Interviewer: How does a nanobody grip a site where a helix lies beside a strand, mixing charged side chains, nonpolar patches and backbone groups that need hydrogen-bond partners? That is the problem on this acylphosphatase from an unclassified Lactobacillus.

The target is: METWQLTVSGIVQGVGFRWSVLNLAKQMNICGTVCNNSDQTVTITLQTSLDRVNQFCTELPQKISQFARITKIHKEKLTNVAKMSSFHVLY

The starting nanobody is: QVQLVESGGGSVQPGESLRLSCQASGRIASILNMAWYRQAPGKQRELVARISSGGSTYYGDSAWGRFTISRDNTRNTVYLQMTSLNVEDTAVYYCNGFVEAEGDDLTMYAYWGRGTQVTVSS

Predicted structure:
């Protein structure tokens, strides 16, 4: 079980983006978290394989509102992350 | 650095077919996803079809049963074969891609083409 952190850039705060992330993660049965960052990016943590992370990234633009825009997604593999049992929005 | 260029748009009569092409060029390490969107006057942009790097496809409701997306990975080109066109298919069609640039396989960028007009009128 891998853990991947996505840093998403664009117009992604104040536009329902975290809700779209949560809904997609639940549809794909992926555990993890999503959190707004102070620099206007969003951090998404997904506990799944890289292939499913890539699928998540290609599907996400279809699930967000017309007012949200993703311009960049950066992926980083994390180590030593405890297994999660659900998907949470973090503050 | 990366460009998506659409071609193949035009004017046709109802019931006719059209094939759109979109070619990606520039410093590309890989293309994870390519898609077609459309925007008709007064409407929001909607997904028409997408195709993954592995060839998996998805079709929006407006395209179901009439349109076929395909890709040629050797030319970094995606196609949209449209059949049984009707006046409701009149729109600007946009190519979209998520691309990993050379030298950075951990970062994906979204690119959009400028669009190609499709007009269906009797």
């Amino acid at each position: 079980m891998e853990t991947w952190q996505l840093t998403v850039s664009g117009i992604v705060q104040g536009v329902g983006f975290r809700w779209s992330v949560l809904n997609l993660a639940k549809q794909m049965n992926i555990c993890g978290t999503v959190c707004n960052n102070s620099d206007q990016t969003v951090t998404i943590t997904l506990q799944t394989s890289l292939d499913r992370v890539n699928q998540f990234c290609t599907e996400l633009p279809q699930k967000i509102s017309q007012f949200a825009r993703i311009t960049k997604i950066h992926k980083e593999k994390l180590t030593n992350v405890a297994k999660m049992s659900s998907f949470h929005v973090l503050y | 650095q990366v460009q998506l260029v659409e071609s193949g748009g035009g004017s046709v009569q109802p019931g006719e077919s059209l094939r759109l092409s979109c070619q990606a060029s520039g410093r590309i390490a890989s293309i994870l996803n390519m898609a077609w969107y459309r925007q008709a006057p007064g409407k929001q942009r909607e997904l028409v079809a997408r195709i993954s790097s592995g060839g998996s496809t998805y079709y929006g409701d407006s395209a179901w049963g009439r349109f076929t997306i395909s890709r040629d990975n050797t030319r970094n080109t995606v196609y949209l074969q449209m059949t049984s066109l009707n006046v409701e298919d009149t729109a600007v069609y946009y190519c979209n891609g998520f691309v990993e640039a050379e030298g950075d396989d951990l970062t994906m960028y979204a690119y959009w083409g400028r669009g190609t007009q499709v007009t269906v009128s009797s």

Designer: Every structure and binding effect we discuss is a computational prediction, not a measurement. Numbering runs sequentially along each chain, without an antibody scheme. Each candidate mutates the parent sequence, meaning the best binder so far, and is compared with it.

Interviewer: What happens to predicted affinity when R50Q+L106D enters the binder?

Designer: It falls. In the parent sequence, R50 in CDR2 forms a salt bridge with target E59 and rests against Q62, while L106 in CDR3 bonds backbone to backbone with target K75. Glutamine lacks the charge for that bridge, but the candidate has no reliable binding geometry, so its contacts are unknown.

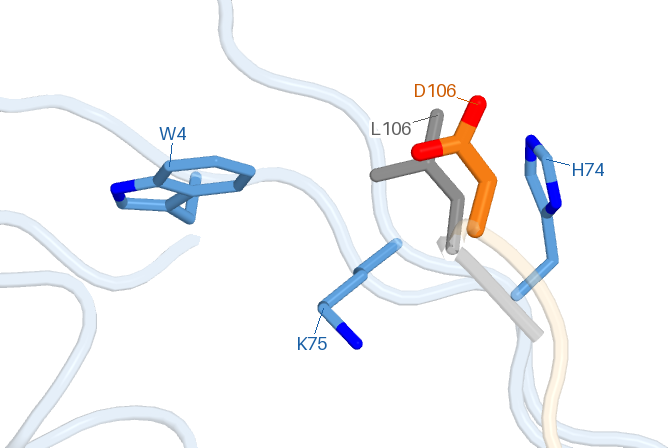
L106D near target W4, H74 and K75, with the old side chain gray, the new orange and target residues blue. Throughout, dashed lines are the polar contacts of just the one model drawn; the text follows the consensus of the predictions, so the two can differ.

Interviewer: Would F98V+T107Q leave the binder binding any differently?

Designer: Yes, much more weakly, by prediction. In CDR3, F98 covers target P61, and T107 lies against target K72 while hydrogen bonding to H74. Valine may be too short and glutamine too long, though no dependable complex emerges to check this.

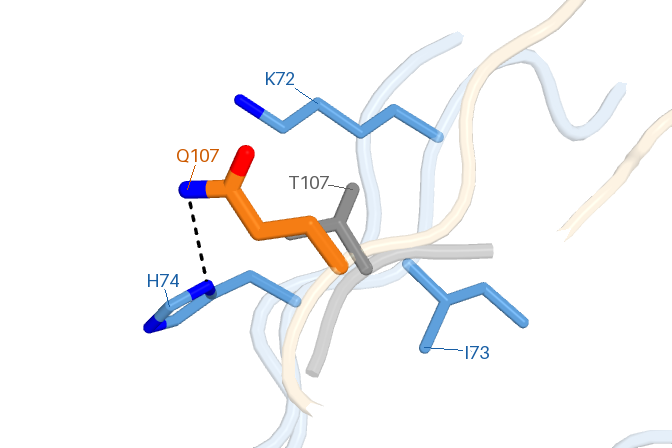
T107Q beside target K72, I73 and H74.

Interviewer: Is T107S+Y109Q an improvement?

Designer: No, it's a predicted step backward. Binder T107 and Y109 both lean on target K72. Losing a methyl group and an aromatic ring could leave less surface for that lysine's hydrocarbon stem, but the new arrangement is uncertain.

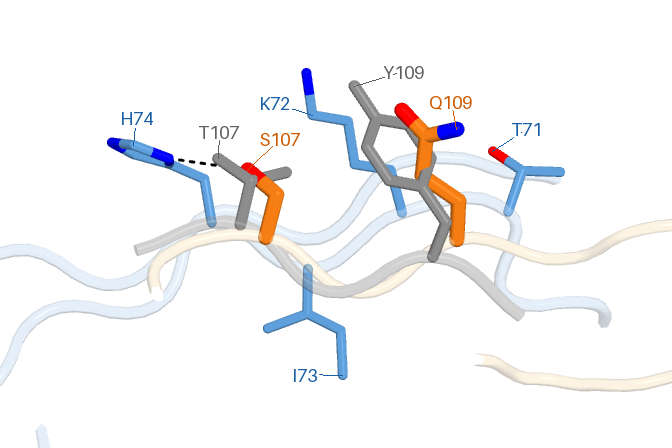
T107S+Y109Q with target T71, K72, I73 and H74.

Interviewer: Your verdict on L106D+Y109S: help, hindrance or neither?

Designer: A hindrance in the model, with no trustworthy placement. Two large side chains, at target K75 and K72, become small and polar. Aspartate could still make leucine's backbone bond, so reduced nonpolar surface is a plausible cause.

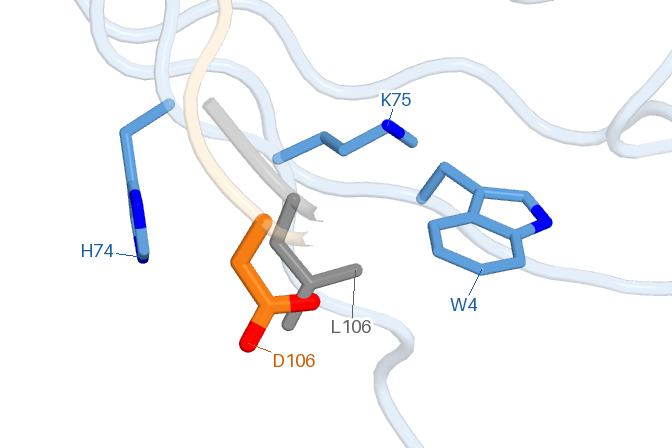
L106D among target W4, H74 and K75.

Interviewer: How does affinity respond to R50G+T107Q?

Designer: Predicted affinity falls sharply. Glycine removes the side chain that pairs with target E59, and glutamine replaces the threonine bonded to target H74. Both T107Q candidates fare very badly, but each has another mutation and an unresolved interface.

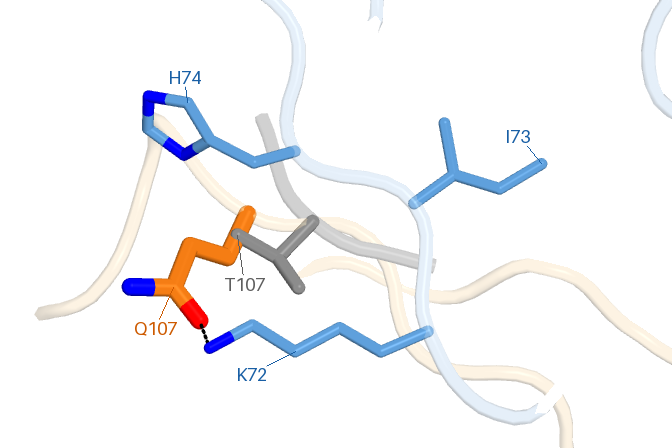
T107Q and target residues K72, I73 and H74.

Interviewer: Would L32Y+Y58N change how it binds?

Designer: Yes, it is predicted to bind more strongly. In CDR1, L32 only grazes target N54 and T58, whereas tyrosine settles against T58. In CDR2, binder Y58 brushes target Q62, and asparagine makes no lasting contact. The ring's fuller contact with the helix seems the likelier explanation, but both mutations enter the parent sequence together.

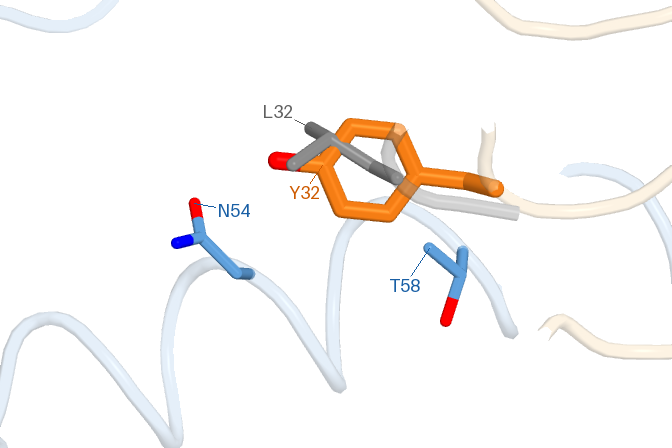
L32Y next to target N54 and T58.

Interviewer: Does Y32L+L106D improve on that parent sequence?

Designer: No, it's a long step backward in the prediction. It removes the ring from target T58 and again puts aspartate in place of the leucine by target K75. With no clear complex, the loss cannot be divided between them.

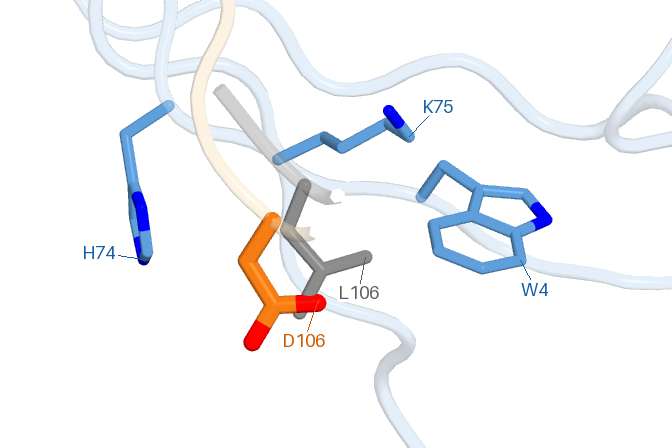
L106D shown with target W4, H74 and K75.

Interviewer: How would you judge L106T+T107L?

Designer: A major predicted hindrance. The parent's leucine and threonine hydrogen bond to target K75 and H74 respectively. Swapping them leaves position 107 without a polar side chain for the histidine, which may matter, although the binder's position is uncertain.

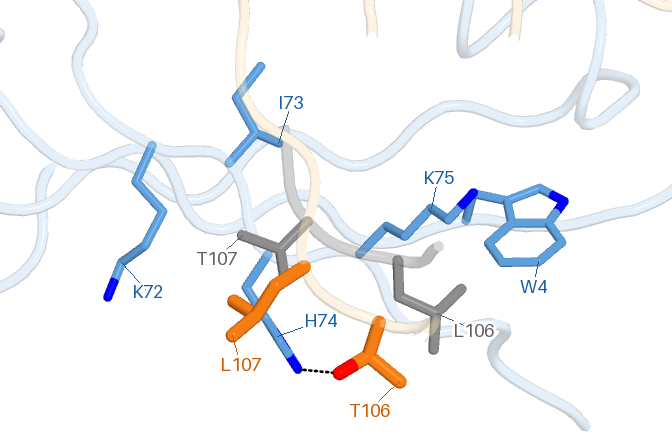
L106T+T107L with target W4 and K72 through K75.

Interviewer: What does L106V+T107P do to affinity?

Designer: It drops steeply in the model, and no convincing complex forms. Valine shortens the side chain by target K75. Proline removes the hydroxyl near target H74 and constrains the backbone, which could disturb the loop's pairing with the strand.

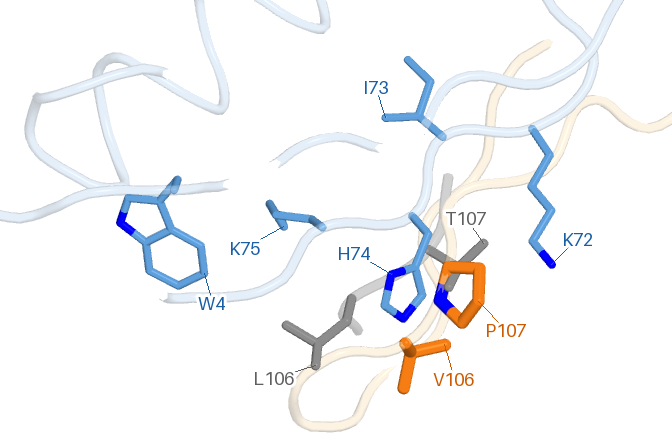
L106V+T107P alongside target W4 and K72 through K75.

Interviewer: Would L106V+T107W bind any differently?

Designer: Yes, far more weakly, as computed. Tryptophan is much bulkier than the threonine that fits against target K72 and H74. Crowding is possible, but the geometry is unresolved, and the accompanying valine could also contribute.

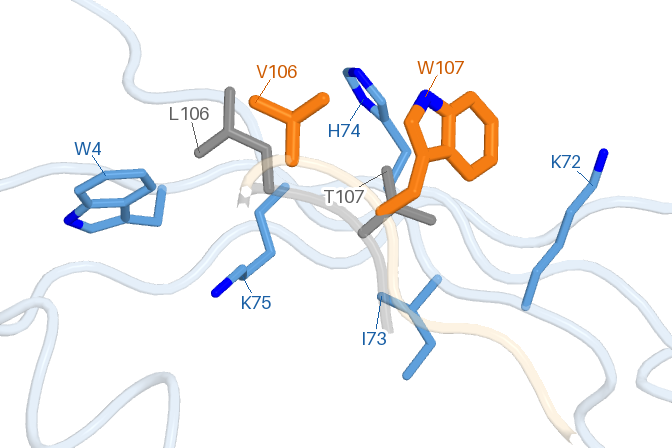
L106V+T107W near target W4 and K72 through K75.

Interviewer: Is L106D+M108D a step forward?

Designer: No, a large predicted step back. Binder M108 touches target C57 and pairs its backbone with I73. Burying a carboxylate there would probably be costly, and position 106 turns acidic too. The model cannot place this candidate reliably.

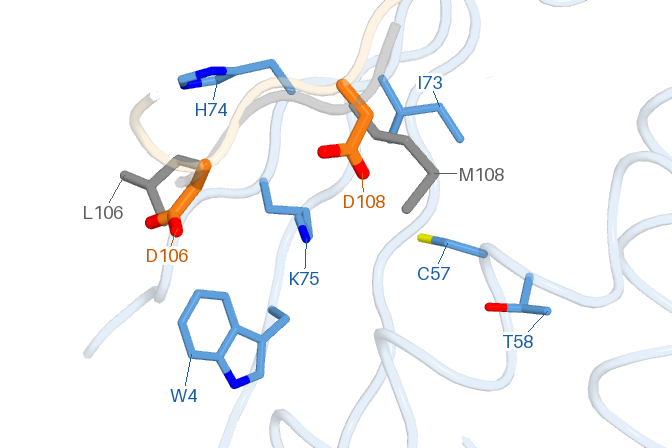
L106D+M108D with target W4, C57, T58, I73, H74 and K75.

Interviewer: Does F98Y+L106D help or hinder?

Designer: It is expected to hinder greatly. Binder F98 now rests on target P61 and I70, nonpolar neighbours that may not welcome a hydroxyl. But the interface is undetermined, and L106D, which changes the residue by target K75, recurs in losing candidates.

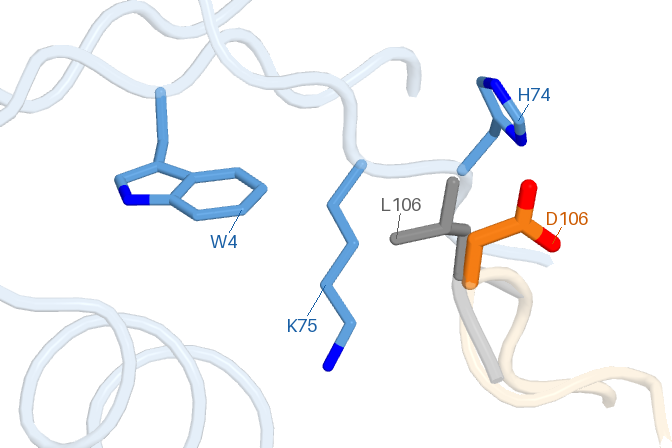
L106D beside target W4, H74 and K75.

Interviewer: Where does affinity go with M108E+Y109S?

Designer: Sharply down, in the prediction. Glutamate brings charge to methionine's place by target C57 and I73, while serine removes the ring from target K72. Both could weaken packing, though there is no credible structure to inspect.

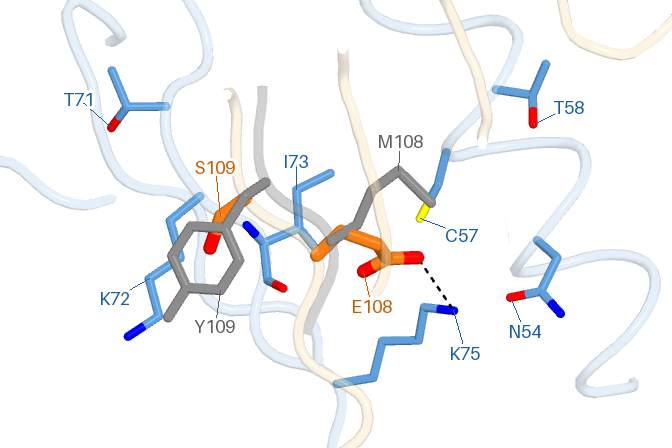
M108E+Y109S with target N54, C57, T58, T71, K72, I73 and K75.

Interviewer: Would T107D+Y109R alter binding?

Designer: No, predicted binding is essentially unchanged. Aspartate keeps threonine's contact with target K72 and hydrogen bond to H74. Arginine, like tyrosine, lies along K72, though it brings like charges close, which the aspartate may offset. Binder L106 gains packing on target K75, while binder N33 loses it on T58. The parent sequence stays.

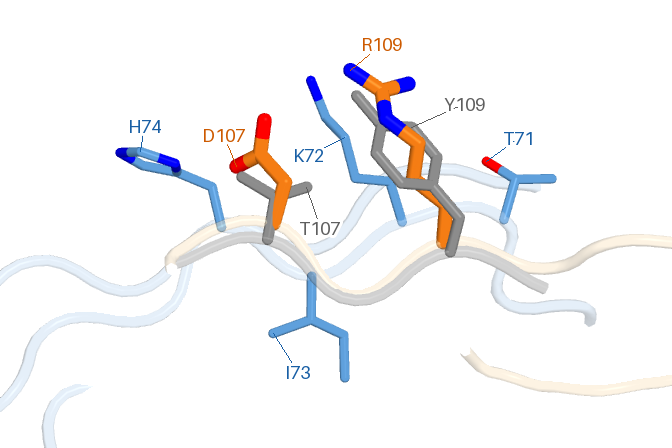
T107D+Y109R beside target T71, K72, I73 and H74.

Interviewer: Is S30R+S52T an improvement?

Designer: Yes, a large predicted improvement. Neither serine has a persistent target contact. Now R30 in CDR1 reaches target N54, and T52 in CDR2 meets target T58. Binder Y32 adds packing on target C57 and a hydrogen bond to K75, and binder N58 meets target Q62, although binder N33 stops packing against T58. Broader coverage of the helix probably explains the gain, and both mutations carry forward.

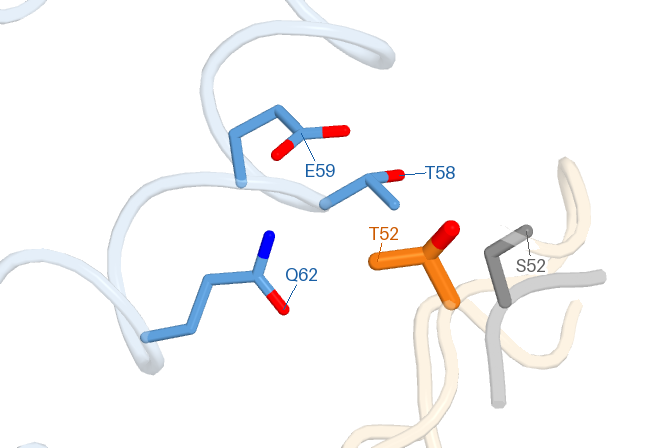
S52T near target T58, E59 and Q62.

Interviewer: And your verdict on F98L+L106N?

Designer: A predicted hindrance. Leucine at 98 only skims target C57, P61, I70 and I73, where phenylalanine sits firmly on P61 and I70. Asparagine at 106 keeps the backbone bond and packing with target K75 but loses leucine's contact with W4. Binder N33 gains contact with target P61, and binder T52 and S56 with Q62, which binder N58 leaves. Those gains apparently cannot replace the nonpolar packing.

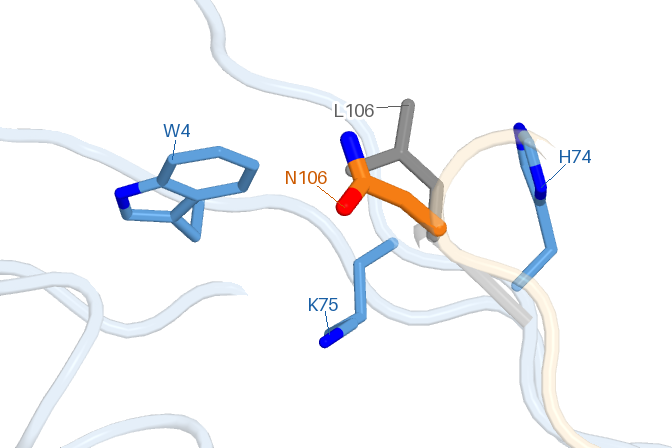
L106N with target W4, H74 and K75.

Interviewer: What happens to affinity with D105P+M108I?

Designer: Predicted affinity rises. Isoleucine keeps methionine's backbone bond and packing with target I73 and also touches C57, which methionine no longer does in this parent. Proline just brushes target K75, where aspartate has no stable contact, and binder T52 gains target Q62. Isoleucine may fit more snugly and proline may steady CDR3, but their effects are not separated. Both are kept.

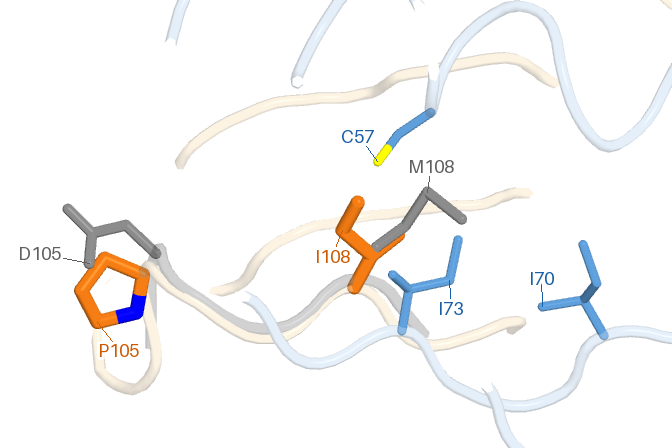
D105P+M108I with target C57, I70 and I73.

Interviewer: Which design comes out best overall?

Designer: That one, carrying S30R+L32Y+S52T+Y58N+D105P+M108I. It is predicted to bind far better than the start, with a confidently modelled interface.

Its sequence is: QVQLVESGGGSVQPGESLRLSCQASGRIARIYNMAWYRQAPGKQRELVARITSGGSTNYGDSAWGRFTISRDNTRNTVYLQMTSLNVEDTAVYYCNGFVEAEGDPLTIYAYWGRGTQVTVSS

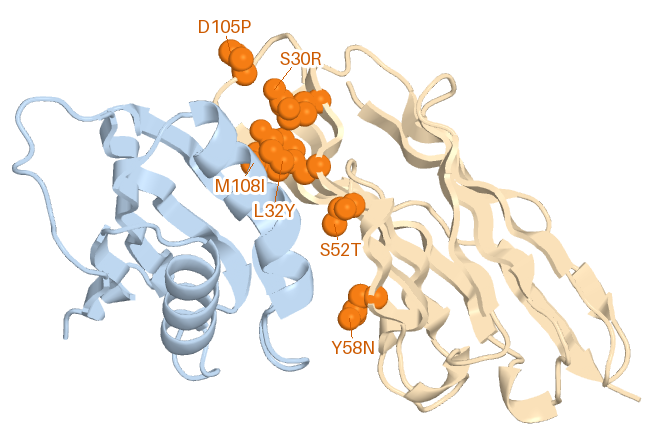
The whole final complex, target pale blue and binder pale orange, with side chains that differ from the start as orange spheres.

Interviewer: What does this target want from a binder?

Designer: The predictions favor a CDR3 that runs along the target strand, with binder L106, I108 and A110 making backbone bonds to target K75, I73 and T71. They favor nonpolar side chains alongside: leucine at 106 for target W4, isoleucine at 108 for C57 and I73, and phenylalanine at 98 for P61 and I70. Position 107 suits a compact hydrogen-bonding partner for target H74, and 109 a large side chain along K72. Binder E100 supplies a salt bridge to target K75.

On the target helix, they favor tyrosine at binder position 32 across N54, C57 and T58, threonine at 52 against T58 and Q62, and arginine at 30, introduced with it. Binder N33 bonds to the backbone of target T58, and binder R50 ends up against P61 and Q62, without its original salt bridge.

Since mutations always come in pairs, individual preferences remain inferences. With that caution, the predictions argue against acids at 106 or 108, bulky residues or proline at 107, and smaller side chains at 50, 98, 106 or 109.